User: The target is the transcription regulator PadR N-terminal domain-containing protein, from bacteria.

Target sequence: MPGGPGLRQGRGGGHRKMFFLQSCLLVLLHREPGYGYSLMSGLQEFGFEAGQMDISILYRVLRDLEAAQLVSSAWDENSLGPKRRVYTITALGEAHLADWMQSLRQRRRQIETLETAYDTVTHSD

Starting nanobody, numbered sequentially along the chain: QVQLVETGGGLVQTGGSLRLSCKASGRSFDDLTMGWFRQAPGKERDFVAKIGLGGTVTTYADSVKGRFTISRDNASNMVYLLMNNLKPEDTAVYYCAATRSPIITLIGVKDMDYWGQGTQVTVSS

The predicted pose of the binder on its target:
């Protein structure tokens, strides 16, 4: 069971999978406002395969991000196409995204240190 | 599992300063949103401060804003609470707490997964 409020995938994905998805969504929304299917398409850049995620899970994550005030949304009622709910990142969302990237950079450096240590041991017989 | 141990509590005079420390042991400290909470005699446990994964997003209770500073050091698995200009109403048991949600805006007492045993802070007149 996930701990704490709210943001979980319906297939029992871990905290790391949810965190990565949230990070990718905020990156996409930092580029431009988006709606469910445009965001689903954009997630492919980060390795989310087509059909791997149910659109209903994506909308649940977006609604949770909105409840947390990291994004806001409005209906695009003046669209020439289908009416759709368009999401936009907030200033608070941008702050969280930057904070999350700082954390991911720290983790990447730890992994690089481990890889270097392994390489040194295996080459220093 | 994550274990949290607070240190640095004690007796201090009004207007004084104190720094609390919280050592987290276990895996994945960089996945933890961290917070400080306090419980005054006869009162419920209250929010004091919380800090995001990267150490750059923070939130404070109104009663401590401008006087208290939360920080974290992910290299040493430490979280700190610097308490300046202490007042008698700050007298409480202070608890370090953690959860794996990366979003700090929805996190209160009920959302924390891990708790320390607490450290007493007493502010005398």
């Amino acid at each position: 069971m996930p701990g704490g409020p709210g943001l979980r995938q319906g297939r029992g994905g871990g905290h790391r999978k949810m965190f990565f998805l949230q990070s990718c969504l905020l990156v996409l929304l930092h580029r431009e406002p988006g709606y469910g299917y445009s965001l689903m398409s954009g997630l492919q850049e980060f390795g989310f395969e087509a059909g791997q995620m149910d659109i209903s899970i994506l909308y649940r994550v977006l609604r949770d991000l909105e409840a947390a005030q990291l994004v806001s949304s409005a209906w695009d009622e003046n669209s020439l196409g289908p009416k759709r709910r368009v999401y936009t990142i907030t200033a608070l969302g941008e702050a969280h995204l930057a904070d999350w990237m700082q954390s991911l950079r720290q983790r990447r450096r730890q992994i690089e240190t481990l890889e270097t240590a392994y390489d040194t041991v295996t080459h220093s017989d | 599992q994550v274990q949290l141990v607070e240190t640095g509590g004690g007796l201090v005079q009004t207007g004084g300063s104190l720094r609390l420390s919280c050592k987290a042991s276990g895996r994945s400290f960089d996945d933890l949103t961290m917070g400080w909470f306090r419980q005054a005699p006869g009162k419920e446990r209250d929010f004091v401060a919380k800090i995001g994964l990267g150490g750059t997003v923070t939130t404070y209770a109104d009663s401590v804003k401008g006087r208290f500073t939360i920080s974290r050091d992910n290299a040493s698995n430490m979280v700190y609470l610097l308490m300046n200009n202490l007042k008698p109403e700050d007298t409480a048991v202070y608890y370090c707490a953690a959860t794996r949600s990366p979003i700090i805006t929805l996190i209160g007492v009920k959302d924390m997964d891990y708790w320390g045993q607490g450290t007493q802070v007493t502010v005398s007149s």

Model: All structures and binding changes here are computed predictions, not laboratory measurements.

User: The first mutant is p.Arg100Leu + p.Ile104Val, in the binder's CDR3. Arg100 rests against target His15, and Ile104 makes a backbone hydrogen bond to target His96. Would this mutant be expected to lose grip on the target?

Model: No, its predicted grip tightens, and it becomes the parent sequence. Leu100 still lies against His15, while Val104 keeps the backbone bond and also packs against His96. Binder Ser28 loses its hydrogen bond to target Arg16. Leucine may suit the histidine ring better, but this pair cannot tell us which replacement helps.

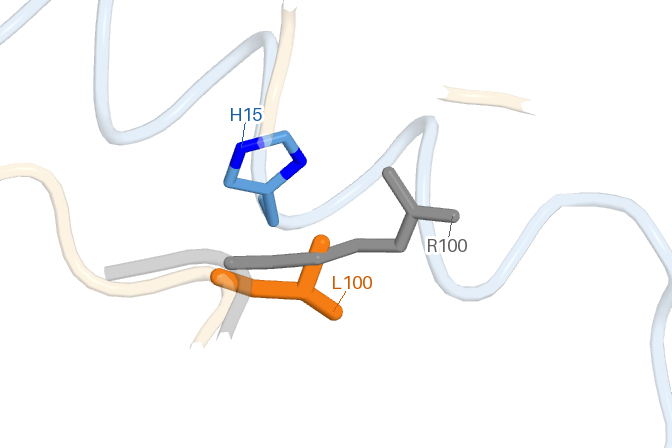
The p.Arg100Leu replacement beside target His15, with the old side chain gray, the new one orange and target residues blue. Throughout, dashed lines are the polar contacts of just the one model drawn; a bond that most other predictions lack is treated as absent in the text.

User: Next is p.Leu100Arg, which restores arginine where leucine meets target His15. Is that a stronger or a weaker candidate in the predictions?

Model: Weaker, it seems, so Leu100 stays. Arginine still reaches His15, and Val104 is present in both sequences, which isolates the benefit of leucine. The target is rich in basic residues around His15, so a neutral, hydrophobic side chain probably fits better than another positive charge.

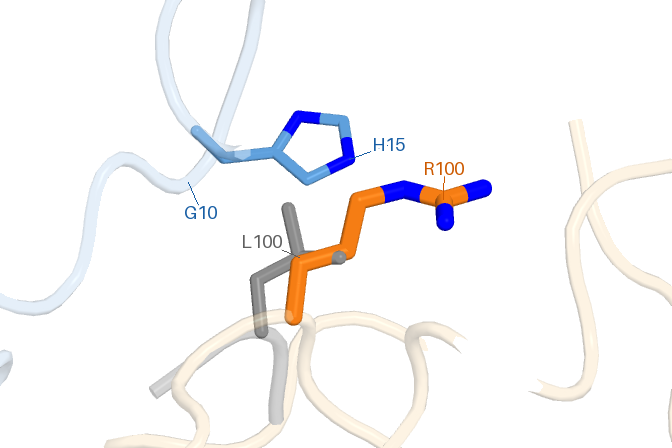
The p.Leu100Arg replacement with target Gly10 and His15.

User: In CDR1, consider p.Arg27Ser + p.Asp31Val. Arg27 has no consistent target contact, while Asp31 touches target His15 and forms a salt bridge with target Arg16. Is this mutant predicted to be a poorer binder than the parent sequence?

Model: Yes, a poorer one. Ser27 only grazes Arg16, and Val31 lies against it with no charge to pair. The binder shifts, its Asp30 takes over the salt bridge, and its Thr105 loses a hydrogen bond to target Ala68. Removing the charge at 31 is a plausible cause, though the replacements are not separated.

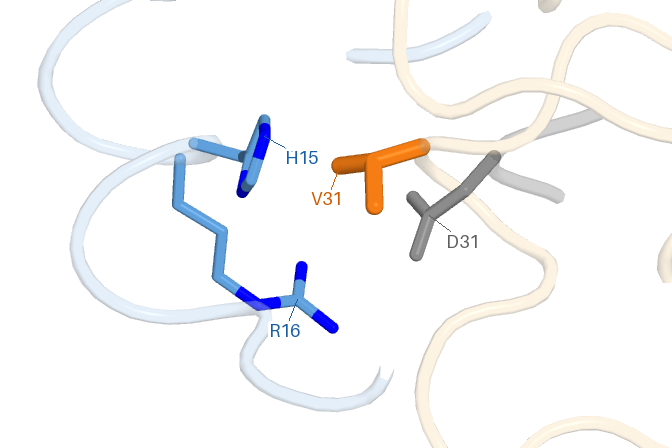
The p.Asp31Val replacement with target His15 and Arg16.

User: In CDR2, Gly54 hydrogen-bonds through its backbone to target Asp99. Does p.Gly54Ala weaken predicted binding?

Model: No, it strengthens it in the prediction, and this mutant is the new parent sequence. Ala54 keeps the bond and nestles against Asp99 and Gln102 on the target helix, although binder Val57 loses its own backbone bond to Asp99. The added methyl group probably fills a small gap and may steady the loop.

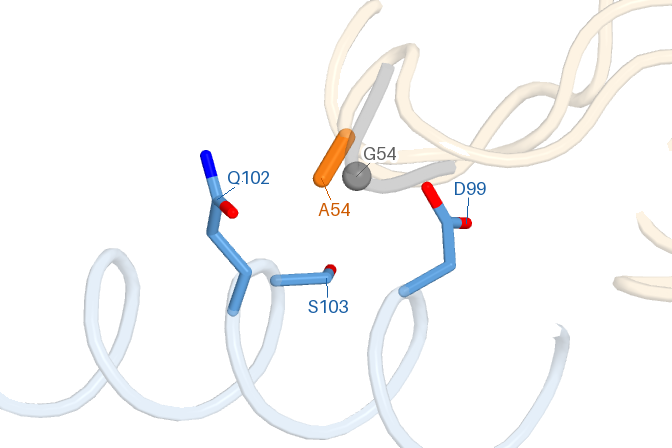
The p.Gly54Ala replacement with target Asp99, Gln102 and Ser103.

User: Now p.Leu53Pro + p.Ser101Asn. Leu53, in CDR2, packs against target Phe19 and Ser103 and makes a backbone bond to target Asp99. Ser101, in CDR3, just brushes target Leu7 and Gln9. Is this mutant expected to bind worse?

Model: Yes, far worse in the prediction. Pro53 loses Phe19 and the backbone bond, making only faint contact with Asp99 and Ser103, while Asn101 skims target Gln22. Proline has no backbone NH to donate and less reach than leucine, which could explain the loss, but Asn101 may contribute too.

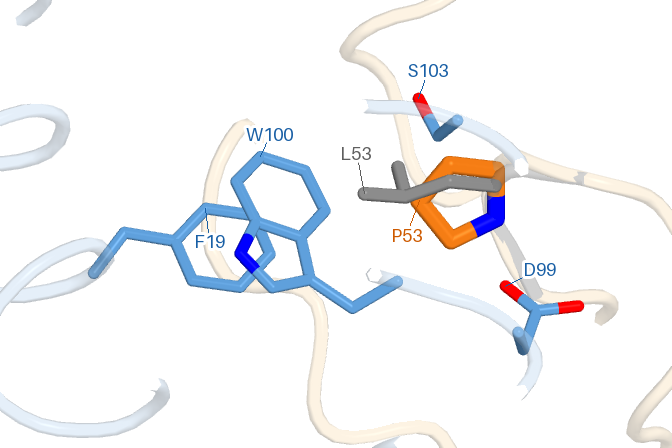
The p.Leu53Pro replacement with target Phe19, Asp99, Trp100 and Ser103.

User: Take p.Ala54His + p.Pro102Lys. Ala54 sits against target Asp99 and Gln102. Pro102, in CDR3, packs against target Phe19 and Trp100 and has a backbone bond to that tryptophan. Is this mutant computed to be worse at binding than the parent sequence?

Model: Yes, much worse. Lys102 keeps proline's contacts and His54 adds hydrogen bonding to target Ser103, but binder Leu53 comes away from Phe19 and Ser103. Histidine may crowd its neighbor, and charged, flexible lysine may suit the aromatic patch badly. Either could be responsible.

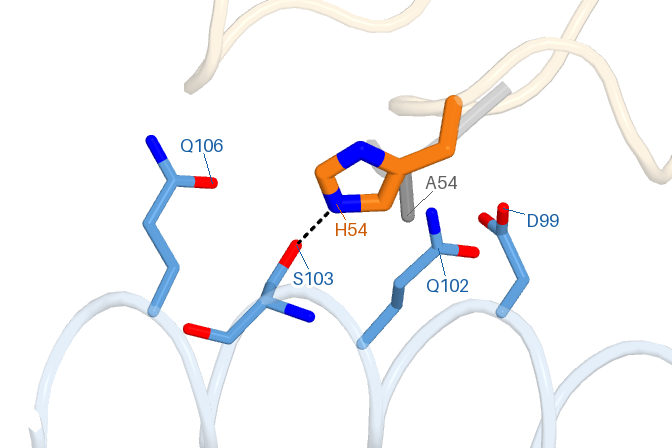
The p.Ala54His replacement with target Asp99, Gln102, Ser103 and Gln106.

User: What about p.Ser101Thr, at the serine that lightly touches target Leu7 and Gln9? Would its modelled grip loosen?

Model: Yes, the predicted grip loosens sharply, and the parent sequence stands. Thr101 makes no lasting contact with the target. Losing such light contacts hardly explains so large a drop. Threonine's branched side chain may disturb the loop's shape next to binder Pro102.

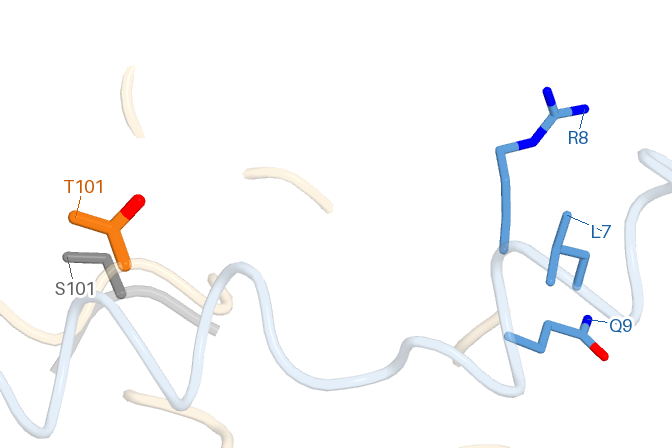
The p.Ser101Thr replacement with target Leu7, Arg8 and Gln9.

User: Next is p.Asp30Gln + p.Thr105Glu. Asp30, in CDR1, hydrogen-bonds to target Gln110, and Thr105, in CDR3, to the backbone of target Ala68. Would this be a stronger or a weaker candidate?

Model: A far weaker one, the prediction suggests. Gln30 preserves the bond to Gln110, whereas Glu105 loses Ala68 and lies against target Leu92. Glutamate cannot ordinarily donate a hydrogen bond as threonine does, and its charge is a poor match for leucine. That makes it the likelier cause, though position 30 also loses a charge.

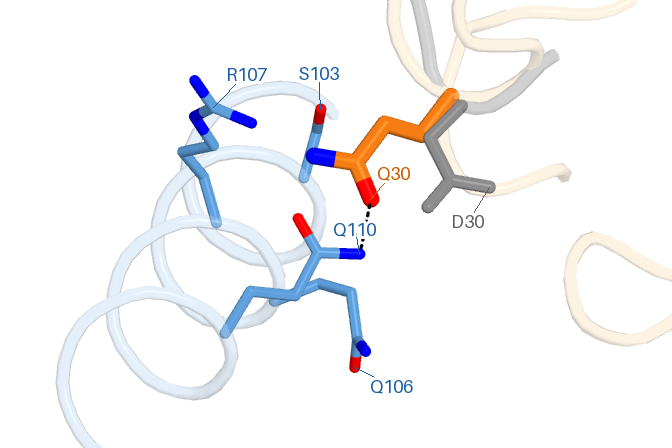
The p.Asp30Gln replacement with target Ser103, Gln106, Arg107 and Gln110.

User: Consider p.Ser28Thr + p.Pro102Ser. Ser28, in CDR1, has no stable contact in the parent sequence, and Pro102 lies against target Phe19 and Trp100. Is this a poorer binder in the predictions?

Model: Yes, a much poorer one. Thr28 grazes target Arg16, Ser102 retains the aromatic contacts and backbone bond, and binder Asp30 lets go of target Gln110. Serine offers less nonpolar surface and less rigidity than proline, which may matter, but its effect is mixed with that of Thr28.

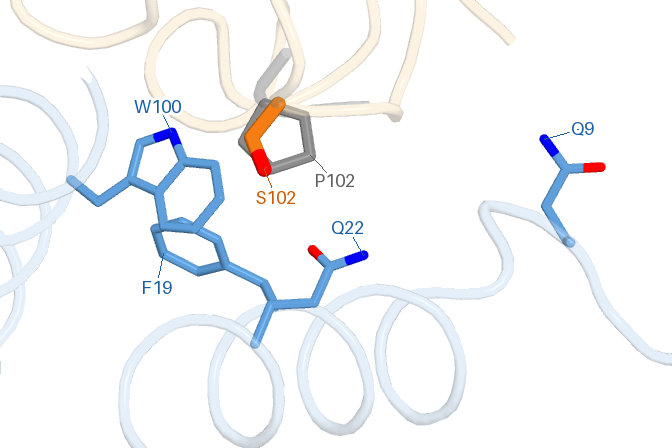
The p.Pro102Ser replacement with target Gln9, Phe19, Gln22 and Trp100.

User: Does p.Arg27Glu + p.Pro102Phe weaken modelled binding? Arg27 has no regular partner on the target, while Pro102 meets target Phe19 and Trp100.

Model: Yes, predicted binding falls steeply. Glu27 also finds no partner. Phe102 touches Phe19 but loses both the packing and the backbone bond with Trp100. The larger ring may not fit there, although the charge reversal at 27 cannot be ruled out.

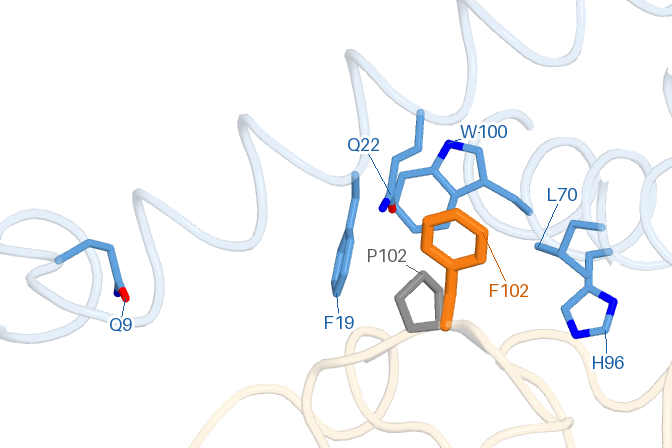
The p.Pro102Phe replacement with target residues including Phe19, Gln22, His96 and Trp100.

User: Now p.Ala54Asn alone, replacing the alanine that lies against target Asp99 and Gln102. Is it expected to bind worse?

Model: Yes, worse in the prediction, so Ala54 remains. Asn54 adds hydrogen bonds to the backbone of Asp99 and to target Ser103, but it no longer packs against Asp99, and binder Leu53 loses touch with Ser103. A snug methyl group seems to be worth more here than extra polar bonds.

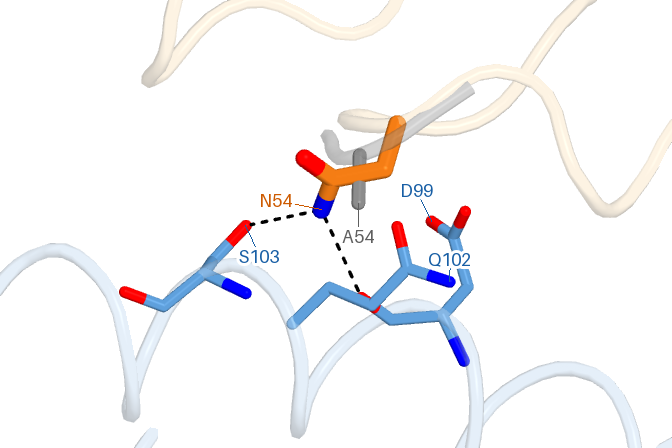
The p.Ala54Asn replacement with target Asp99, Gln102 and Ser103.

User: Gly108, in CDR3, makes no persistent target contact. Is p.Gly108Pro predicted to be worse at binding than the parent sequence?

Model: Yes, it is worse. Pro108 makes no persistent contact either, so the interface offers no explanation. Glycine allows backbone angles that proline forbids, and the loop may depend on that freedom.

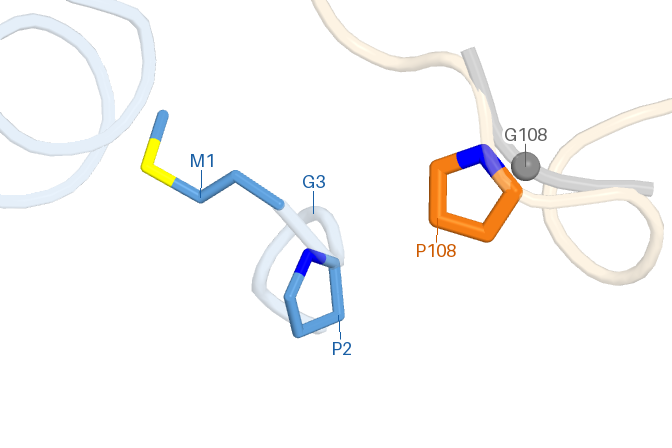
The p.Gly108Pro replacement with target Met1, Pro2 and Gly3.

User: Binder Thr105 hydrogen-bonds to the backbone of target Ala68. If p.Thr105Ser were made, would it be expected to lose grip?

Model: No, its predicted grip stays about the same, and the parent sequence is kept. Ser105 makes the same bond, which suggests that the hydroxyl is the useful part and threonine's methyl is dispensable. That also fits the suspicion about Glu105.

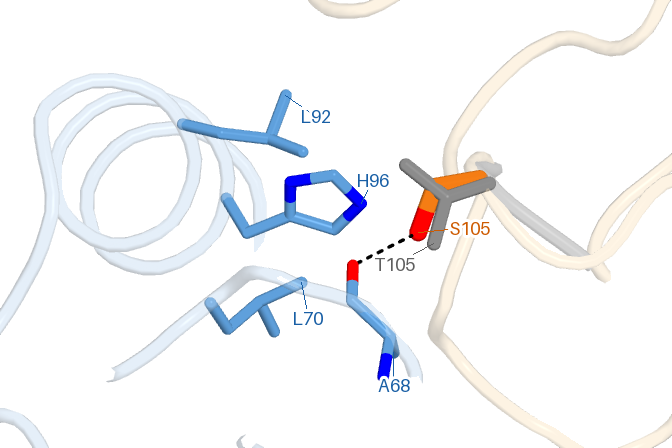
The p.Thr105Ser replacement with target Ala68, Leu70, Leu92 and His96.

User: Would p.Pro102Leu alone, at the proline that packs against target Phe19 and Trp100, be a stronger or a weaker candidate?

Model: Much weaker, by the prediction. Leu102 keeps both aromatic partners and the backbone bond, so those contacts do not explain the drop. With no other replacement involved, hydrophobicity alone appears insufficient. Proline's compact ring probably matters for fit or for holding CDR3 in shape.

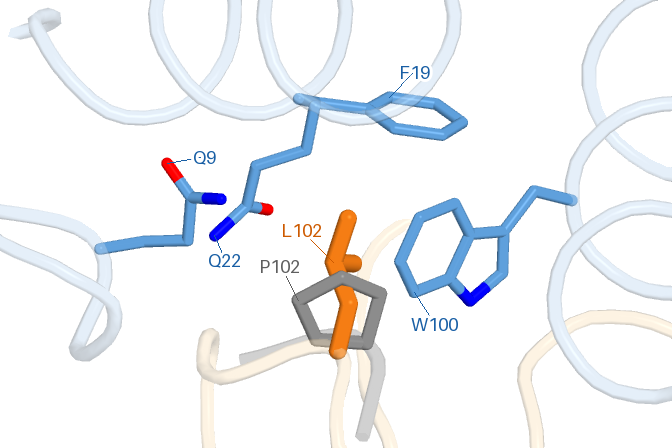
The p.Pro102Leu replacement with target Gln9, Phe19, Gln22 and Trp100.

User: Binder Leu100 rests against target His15. Is p.Leu100Asn computed to be a poorer binder than the parent sequence?

Model: Yes, a poorer binder. Asn100 still touches His15, as arginine does. Since a neutral polar residue and a charged one both fall short of leucine, avoiding positive charge seems to be only part of the story. Nonpolar surface against the ring is the likelier advantage.

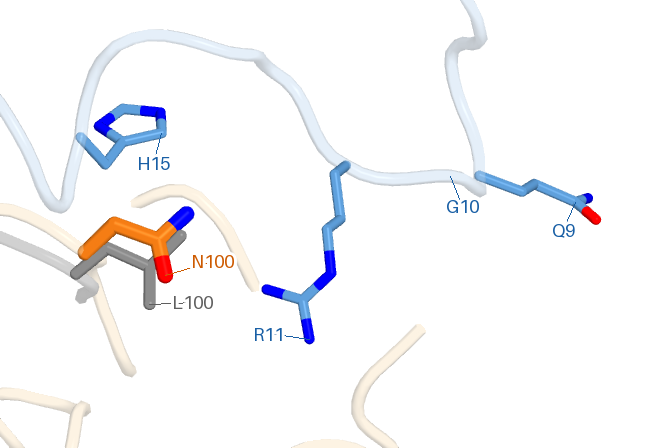
The p.Leu100Asn replacement with target Gln9, Gly10, Arg11 and His15.

User: Asp111, in CDR3, has no sustained contact with the target. Does p.Asp111Tyr weaken predicted binding?

Model: No, modelled binding looks unaffected, and the parent sequence stays. Tyr111 does not engage the target either, which probably explains the tolerance. The bond from binder Asp30 to target Gln110 disappears here too, so its loss alone is unlikely to account for the declines in other mutants.

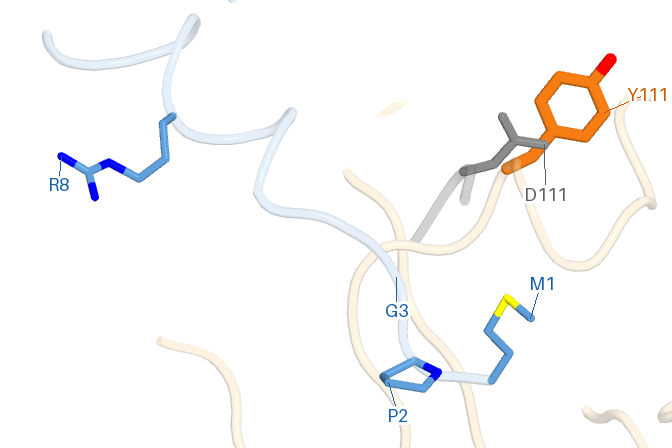
The p.Asp111Tyr replacement with target Met1, Pro2, Gly3 and Arg8.

User: In CDR2, take p.Gly52Lys + p.Gly55Phe. Gly52 lightly touches target Asp99, and Gly55 bonds to it through the backbone. Is this mutant expected to bind worse?

Model: Yes, far worse in the prediction. The binder cannot be placed reliably on the target, so no new contacts can be described. This loop wraps closely around Asp99, and bulky side chains may clash or distort its turn. Which replacement matters more is unknown.

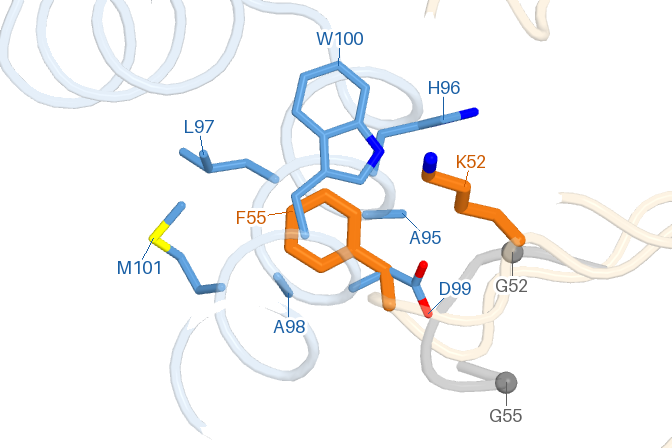
The p.Gly52Lys + p.Gly55Phe mutant laid onto the parent sequence's pose, with target Ala95 through Met101.

User: Is p.Pro102Val, again replacing the proline against target Phe19 and Trp100, predicted to be worse at binding than the parent sequence?

Model: Yes, much worse. Val102 retains the packing and the backbone bond, but the binder settles in a shifted position. Valine is nonpolar and close to proline in size, so the result points toward the ring's shape and backbone constraint.

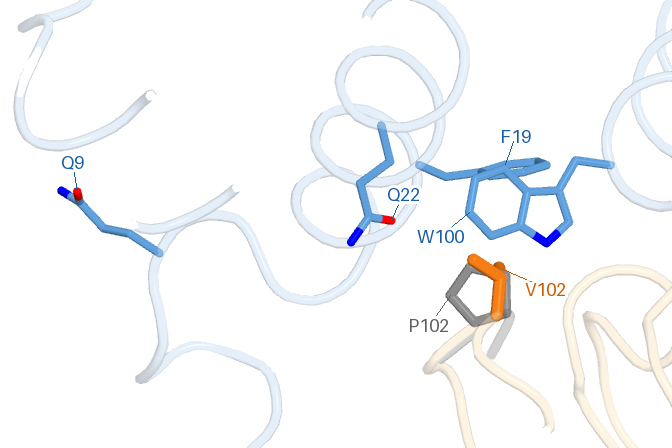
The p.Pro102Val replacement with target Gln9, Phe19, Gln22 and Trp100.

User: Which design is best overall, and what does this target want from a binder?

Model: The best carries p.Gly54Ala + p.Arg100Leu + p.Ile104Val. It is predicted to bind far better than the starting nanobody, with a confidently modelled interface.

Final sequence: QVQLVETGGGLVQTGGSLRLSCKASGRSFDDLTMGWFRQAPGKERDFVAKIGLAGTVTTYADSVKGRFTISRDNASNMVYLLMNNLKPEDTAVYYCAATLSPIVTLIGVKDMDYWGQGTQVTVSS

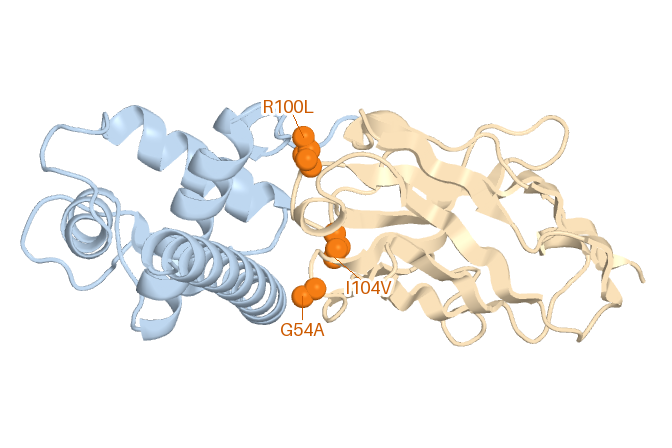
The whole final complex, with the target pale blue, the binder pale orange and side chains that differ from the start shown as orange spheres.

The predictions favor a CDR2 that fits closely around target Asp99, with backbone bonds from binder positions 53 to 56 and Val57 lying along the same helix. They favor alanine at 54 over glycine or asparagine. Leu53, which reaches target Phe19, and the glycines at 52 and 55 look worth keeping, though each is changed only as part of a pair.

In CDR3, they favor hydrophobic Leu100 against target His15, small Ser101, and Pro102 against target Phe19 and Trp100. Binder Ile103 packs among target Leu7, Ala68, Leu70 and Trp100. Val104 bonds to target His96 through its backbone, although its own benefit is never isolated. Position 105 suits a small hydroxyl side chain, threonine or serine, for the backbone of target Ala68. In CDR1, the evidence leans toward keeping acidic Asp31 opposite target Arg16.

The predictions argue against polar or charged residues at binder position 100, branching at 101, any of the tested replacements for Pro102, proline at 108 and added bulk in the CDR2 turn. Position 111 tolerates tyrosine. Overall, they favor close fit and, it seems, preserved loop shape over additional hydrogen bonds.